Engineer: The target is a peptidase M41 domain-containing protein from Alphaproteobacteria, and the site is a mostly helical surface with adjoining loops.

The target sequence is: MTSTKPHKQCSDATFRLSVYEAGHTITAYLLNQKIVAVRMLPRPPMTIAEKKFISNSWESFMDILENRALELFGGQIAEEMLCGNTTCCSGDISRIDEISRILAGLSVNEDYDNEDILFSLEDRAIAMFAPEHVRNAILPVAKYLYDQDEAGEIEVSGKEVTKIIEQYIPRPPKEKGGLLSLLRLG

The starting minibinder, 93 residues long, is: MSINEKVLQFTQDFIDELRRAIEEGKNDANDYARDFMRDFFLNYIEKVEQKEAVDLIVDFIQKLGRAGMAGASNEELIDEAEEFIAKYREVTA

In silico complex, binder last:
Amino acid sequence: MTSTKPHKQCSDATFRLSVYEAGHTITAYLLNQKIVAVRMLPRPPMTIAEKKFISNSWESFMDILENRALELFGGQIAEEMLCGNTTCCSGDISRIDEISRILAGLSVNEDYDNEDILFSLEDRAIAMFAPEHVRNAILPVAKYLYDQDEAGEIEVSGKEVTKIIEQYIPRPPKEKGGLLSLLRLG
Amino acid sequence: MSINEKVLQFTQDFIDELRRAIEEGKNDANDYARDFMRDFFLNYIEKVEQKEAVDLIVDFIQKLGRAGMAGASNEELIDEAEEFIAKYREVTA
Repeated sequence: MTSTKPHKQCSDATFRLSVYEAGHTITAYLLNQKIVAVRMLPRPPMTIAEKKFISNSWESFMDILENRALELFGGQIAEEMLCGNTTCCSGDISRIDEISRILAGLSVNEDYDNEDILFSLEDRAIAMFAPEHVRNAILPVAKYLYDQDEAGEIEVSGKEVTKIIEQYIPRPPKEKGGLLSLLRLG
Repeated sequence: MSINEKVLQFTQDFIDELRRAIEEGKNDANDYARDFMRDFFLNYIEKVEQKEAVDLIVDFIQKLGRAGMAGASNEELIDEAEEFIAKYREVTA
């Protein structure tokens, strides 16, 4: 397994926190959220993102729950990929468990318990990080967060973090209006 | 206000909205329940540290969600929310 060699800075607990939060930030980006900021202090670091409520449906509520669990998994996945193990995840694991229990309780399938949901969400989060270009974004984002934290920044610009992520994970441009799109086709 | 007081007030606000909807003859309990649970999840649950209190919140969200999807009346949702408030106060006292 070629991905198990730890990065040399993984002996530094502060660097591990930056790797962990890079995982949250990259996952939020992959879920099409606007990264507003990454708050470095007080500990633990926190990604602040704008979430879009697409509709007022029960499906939208379940999507919010699932996306939050995927975001929470992103930290431990990034830390494991770059550092070979996880040290930062106890609070997130508890929250993922709570989400999985809510989702299991809302399911009509009585045989599908919260552990099955938890493992399914973990597999989805791992799949989100499986592309090489996504994995390659972890270290640059982590280094930027780490350097900003060492420089004393309490809150790191989401715009700047997004620029780094976009170098590895570009987003397609959004179309502004359907009519203009039709005119361009013609 | 403490997080526990905020949870109780937020749930009381939900009850007040449902009572107002009953007075106005509105039949959109499902919409109220969904929006309440979404906002509860997004703004409050992760700030509650006591495990027994979190377990009550999870149970409440599950029950409210099932009831809302099944088309429960505003009165039925109020009953669930009042039961939650009573249990939550007992656990967090």

How are the candidates judged?

Analyst: Every structure and every effect on binding here comes from computation, not measurement. Each candidate is built on the best binder so far, the reference, and compared with it. Substitutions are always in the binder, whose second and third helices face the target.

Engineer: What about methionine in place of Val58, which rests against target Ile102 from helix 3?

Analyst: Predicted affinity falls sharply. Methionine reaches target Glu98 and Arg101 as well, but binder Arg38 loses target Ile64. The longer chain may crowd the interface and shift the binder.

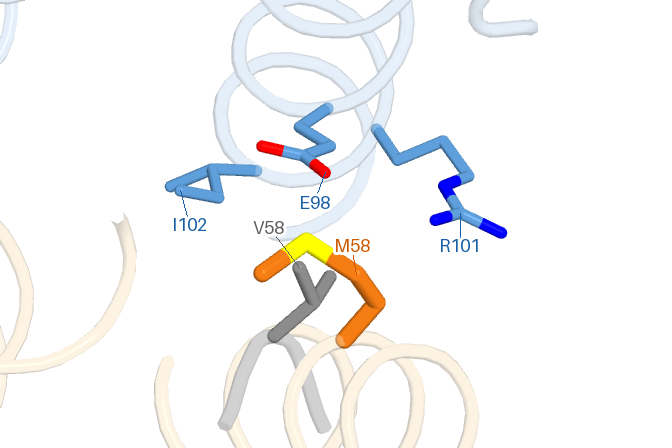
Methionine in place of Val58 beside target Glu98, Arg101 and Ile102, with the old side chain gray, the new one orange and target residues blue. Dashes in these pictures mark polar contacts in a single prediction; only those that persist from model to model count as bonds in the text.

Engineer: Arg34 in helix 2 lies along target Asn56, Ser57 and Trp58, hydrogen-bonding to the Asn56 backbone. Arg66 in helix 3 bonds to the backbone of target Gly105. Suppose we put glutamate in place of Arg34 and leucine in place of Arg66?

Analyst: There is a large fall in predicted affinity. Glutamate bonds to the target backbone at Ser57 and Trp58 instead, while leucine trades Gly105 for Leu106. Arginine may better suit the backbone oxygens here, though neither substitution is isolated.

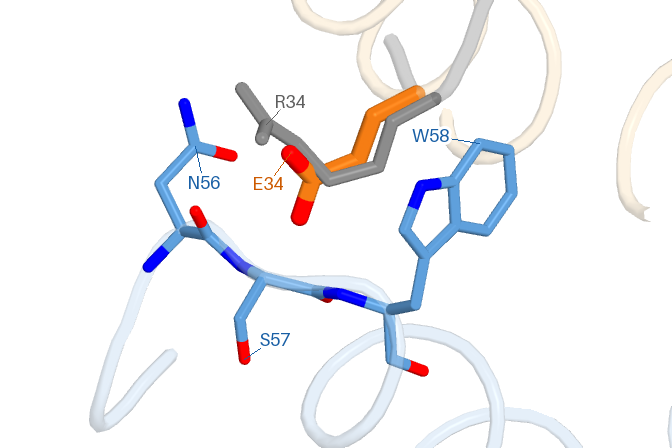
Glutamate in place of Arg34, with target Asn56, Ser57 and Trp58.

Engineer: In helix 2, Phe41 nestles among target Ile64, Leu65, Arg68 and Ile99, while Leu42 grazes target Lys51 and Ile64. What of isoleucine in place of Phe41 with glutamine in place of Leu42?

Analyst: Predicted affinity falls. Isoleucine meets only target Phe61 and Leu65, and glutamine just brushes Ile64. The aromatic ring probably fills this largely hydrophobic patch better.

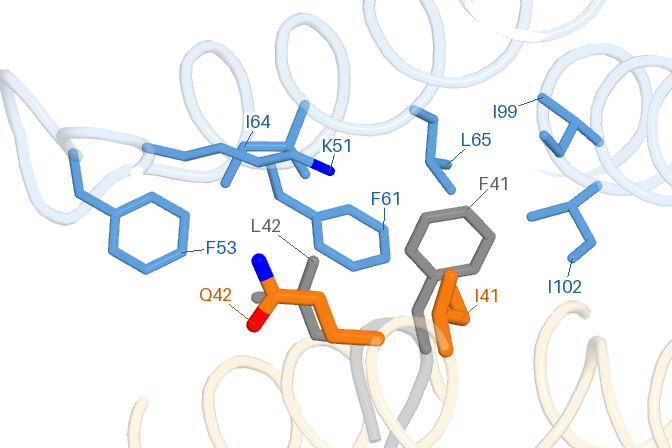
Isoleucine in place of Phe41 and glutamine in place of Leu42, near target Phe61, Ile64, Leu65 and Ile99.

Engineer: And proline in place of that peripheral Leu42, plus leucine in place of Met69, which leans on target Trp58 from helix 3?

Analyst: This pair makes predicted affinity fall steeply. Leucine retains Trp58, but proline has no lasting contact, and binder Arg38 and Phe41 lose target Ile64 and Arg68, respectively. Proline lacks the backbone hydrogen a helix uses for bonding, so it may distort helix 2.

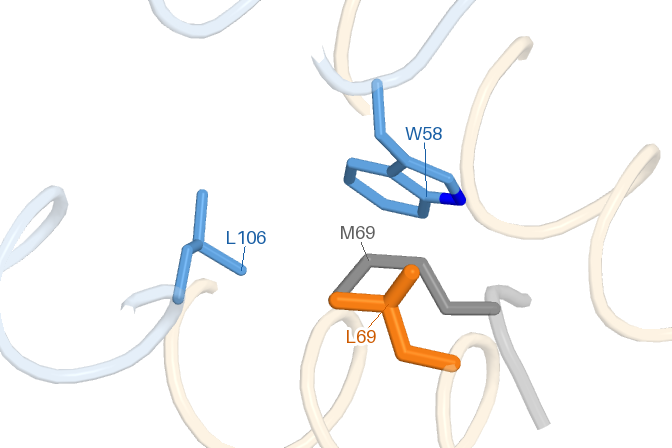
Leucine in place of Met69, with target Trp58 and Leu106.

Engineer: In helix 2, Arg38 touches target Phe53 and Ile64. Glu46 forms a salt bridge with target Arg68 and meets Arg95 through packing and a backbone hydrogen bond. How does lysine in place of Arg38 fare with valine in place of Glu46?

Analyst: The candidate's predicted affinity falls. Lysine lies against target Phe61 and Ile64, and valine keeps only the backbone bond. Losing the salt bridge is a plausible cause.

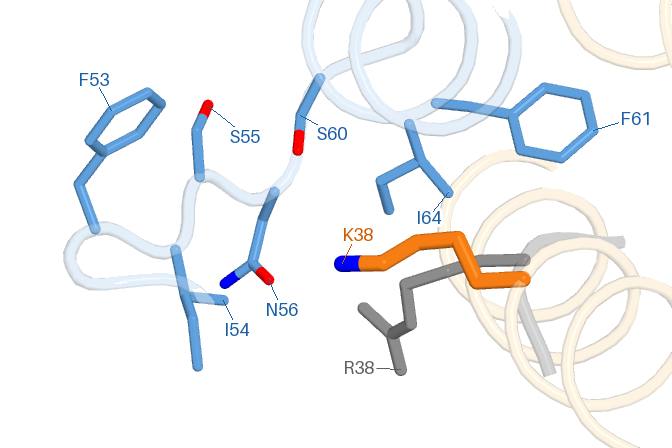
Lysine in place of Arg38, near target Phe53, Phe61 and Ile64.

Engineer: Take asparagine in place of Phe41, on the hydrophobic patch, and aspartate in place of Glu46, the partner of target Arg68.

Analyst: Predicted affinity falls here too. Aspartate keeps the salt bridge and backbone bond, but asparagine only skims target Phe61 and Leu65. That suggests the missing ring is the main cost.

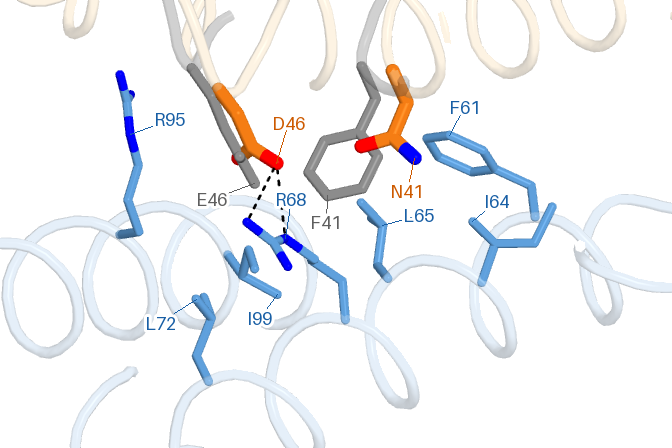
Asparagine in place of Phe41 and aspartate in place of Glu46, near target Phe61, Leu65, Arg68 and Arg95.

Engineer: What if methionine in place of Arg38, beside target Phe53 and Ile64, accompanies valine in place of the salt-bridging Glu46?

Analyst: The result is a fall in predicted affinity. Methionine keeps both neighbours and adds target Phe61, while valine merely rests on target Arg95. The extra hydrophobic contact apparently cannot offset the lost polar interactions.

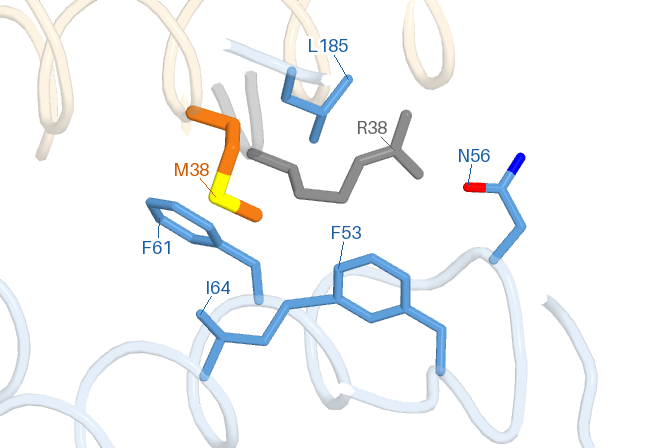
Methionine in place of Arg38, near target Phe53, Phe61 and Ile64.

Engineer: In helix 3, Asp55 forms a salt bridge with target Arg101. Gln62 bonds to that arginine's backbone and touches target Gly105. What follows from asparagine in place of Asp55 and glutamate in place of Gln62?

Analyst: Predicted affinity falls, so the starting binder is still the reference. Asparagine hydrogen-bonds to Arg101, and glutamate retains only Gly105. A negative charge near the target's backbone oxygens may be unfavorable.

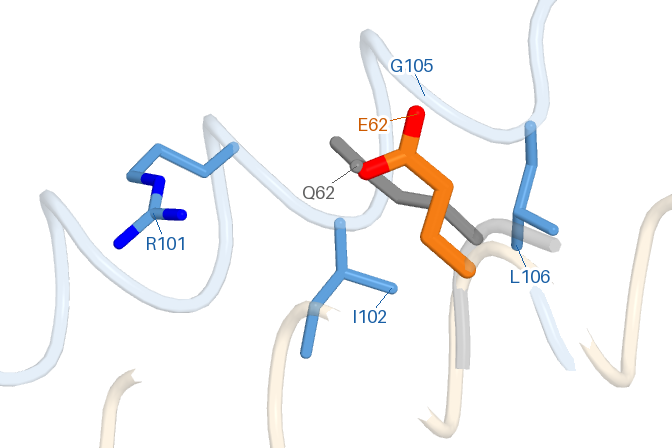
Glutamate in place of Gln62, with target Arg101, Ile102, Gly105 and Leu106.

Engineer: Ile45 in helix 2 makes no consistent contact with the target. What does phenylalanine in place of Ile45 do?

Analyst: Predicted affinity rises sharply, and this candidate becomes the reference. The ring reaches target Arg95, Glu98 and Ile102. Binder Glu46 also settles against target Arg68, and binder Val48 gains a backbone hydrogen bond to Arg95. Phenylalanine seems to fill space that isoleucine leaves empty.

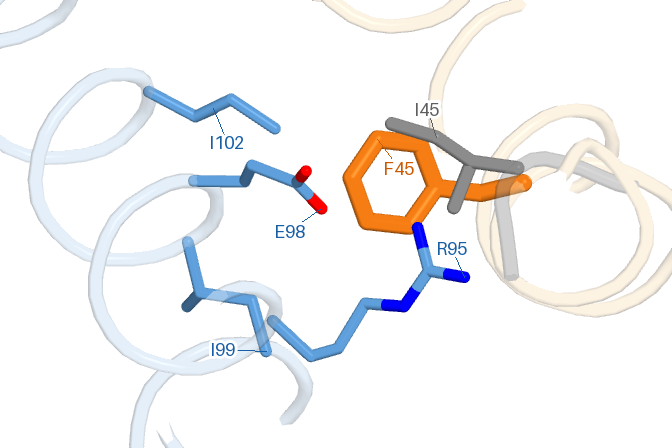
Phenylalanine in place of Ile45, with target Arg95, Glu98, Ile99 and Ile102.

Engineer: With Phe45 carried forward, how about aspartate in place of Glu46 alone, where glutamate engages target Arg68 and Arg95?

Analyst: Predicted affinity holds about level. Aspartate gives up the packing and backbone bond but preserves the Arg68 salt bridge, suggesting that charge matters more than length.

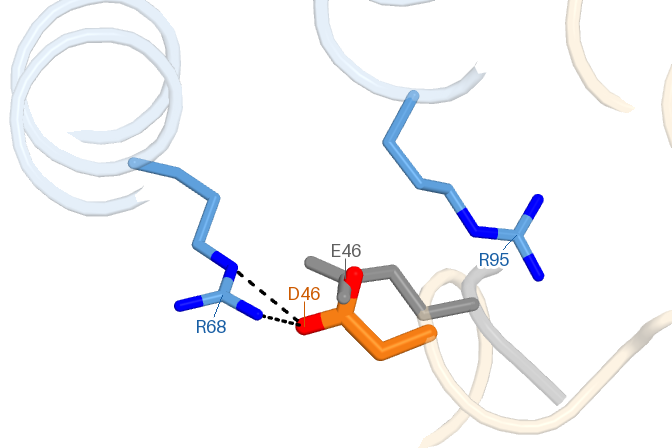
Aspartate in place of Glu46, with target Arg68 and Arg95.

Engineer: Ala33 in helix 2 hardly reaches target Trp58, and Val58 now touches target Glu98, Arg101 and Ile102. What about serine in place of Ala33 and isoleucine in place of Val58?

Analyst: There is little change in predicted affinity, and the reference stays. Both positions keep their contacts. Isoleucine, branched near the backbone like valine, may fit where the longer methionine struggles.

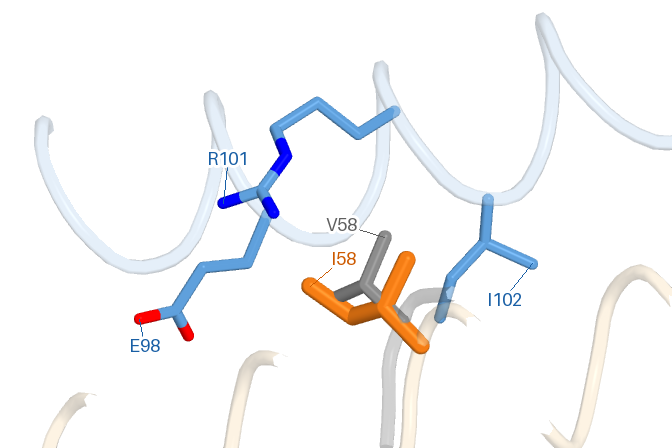
Isoleucine in place of Val58, with target Glu98, Arg101 and Ile102.

Engineer: And tryptophan in place of Glu46, against target Arg68 and Arg95?

Analyst: Predicted affinity falls a long way. The ring touches both arginines and target Ile99, but the salt bridge and backbone bond vanish, and binder Arg38 and Phe41 lose some contacts. Lost charge and added bulk probably both contribute.

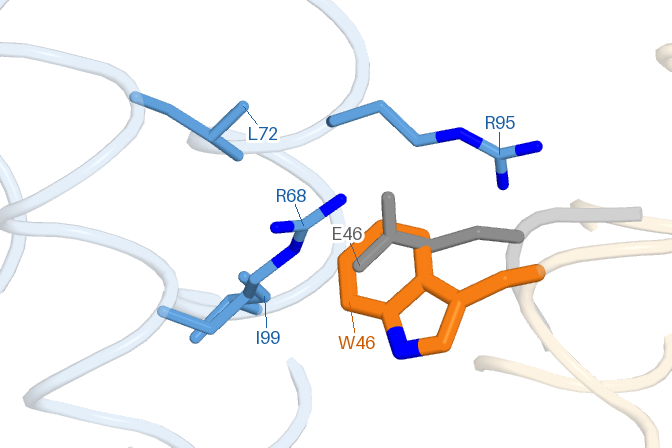
Tryptophan in place of Glu46, with target Arg68, Leu72, Arg95 and Ile99.

Engineer: In helix 3, Gln62 still meets target Gly105 and the Arg101 backbone, while Gly68 has no stable partner. Consider valine in place of Gln62 with alanine in place of Gly68.

Analyst: Predicted affinity rises, making this the new reference. Valine sits against target Ile102 and Gly105, and alanine reaches target Trp58. Nonpolar packing may outweigh the lost hydrogen bond, and alanine may steady the helix, but the credit cannot be assigned to either alone.

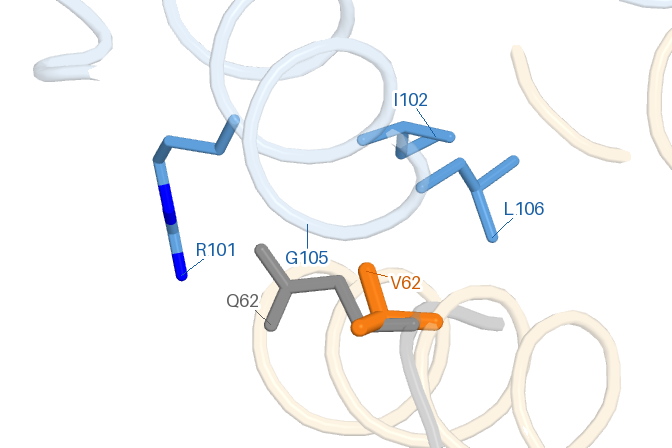
Valine in place of Gln62, with target Arg101, Ile102, Gly105 and Leu106.

Engineer: In this reference, Phe45 contacts target Arg95 and Ile102, and Val58 contacts target Arg101 and Ile102. What happens with aspartate in place of Phe45 and isoleucine in place of Val58?

Analyst: Predicted affinity falls heavily. Isoleucine adds target Glu98, but aspartate scarcely reaches Arg95, and binder Glu46 and Val48 lose their backbone bonds to that arginine. Since isoleucine is tolerated in an earlier candidate, exchanging the ring for a small acid is the likelier cause.

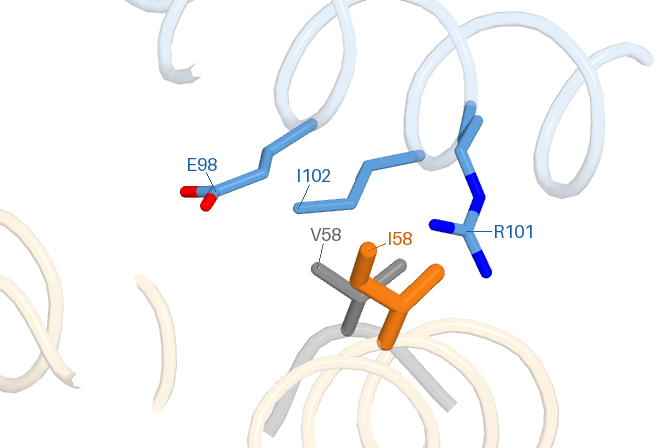
Isoleucine in place of Val58, beside target Glu98, Arg101 and Ile102.

Engineer: What about glycine in place of Asp55, the salt-bridge partner of target Arg101?

Analyst: Predicted affinity is essentially unchanged, so the reference stands. Glycine makes no persistent contact, while binder Arg38 and Arg66 regain packing against target Phe61 and Gly105, respectively. This bridge may contribute little, or those contacts may compensate.

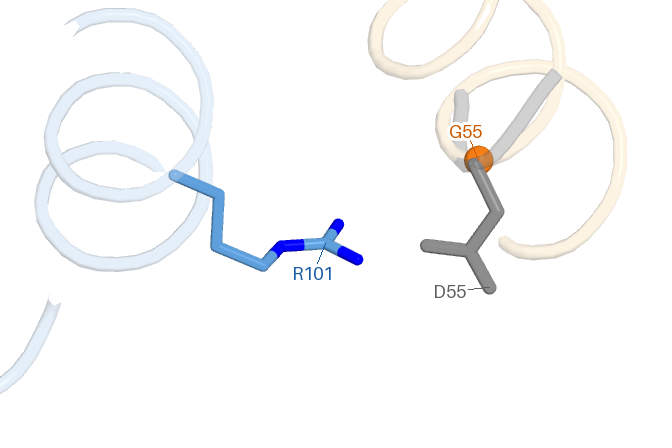
Glycine in place of Asp55, with target Arg101.

Engineer: Which candidate is best overall?

Analyst: The one with phenylalanine in place of Ile45, valine in place of Gln62 and alanine in place of Gly68. Its predicted affinity is far above the starting binder's, and its interface is modelled with confidence.

Its sequence is: MSINEKVLQFTQDFIDELRRAIEEGKNDANDYARDFMRDFFLNYFEKVEQKEAVDLIVDFIVKLGRAAMAGASNEELIDEAEEFIAKYREVTA

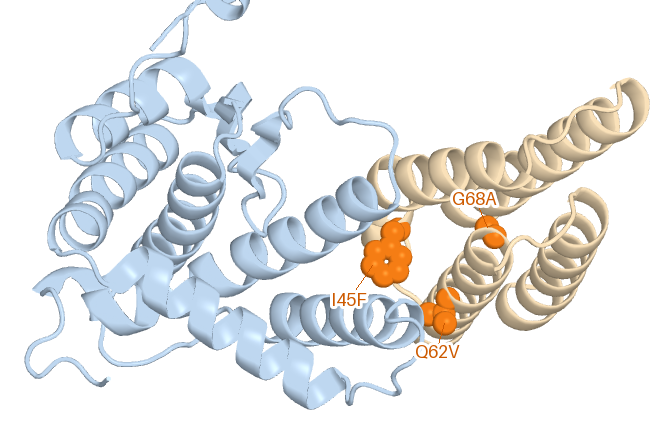
The whole final complex, with the target pale blue, the binder pale orange and side chains that differ from the start as orange spheres.

Engineer: So what does this target want from a binder?

Analyst: On helix 2, the predictions favor aromatic rings at positions 41 and 45, the first against target Ile64, Leu65 and Ile99, the second against target Arg95 and Ile102. They also favor an acid at 46, either glutamate or aspartate, opposite target Arg68.

On helix 3, they favor compact nonpolar side chains: valine or isoleucine at 58 beside target Ile102, and valine at 62 together with alanine at 68. Binder Asn30, Arg34, Met37, Ala68 and Met69 surround target Trp58, though their separate contributions are unresolved. The salt bridge from position 55 appears dispensable.

The predictions argue against methionine at 58 and tryptophan at 46. Less certainly, because the evidence comes from paired substitutions, they discourage smaller side chains at 41 or 45, proline within helix 2, valine at 46, glutamate at 62, and replacing both Arg34 and Arg66.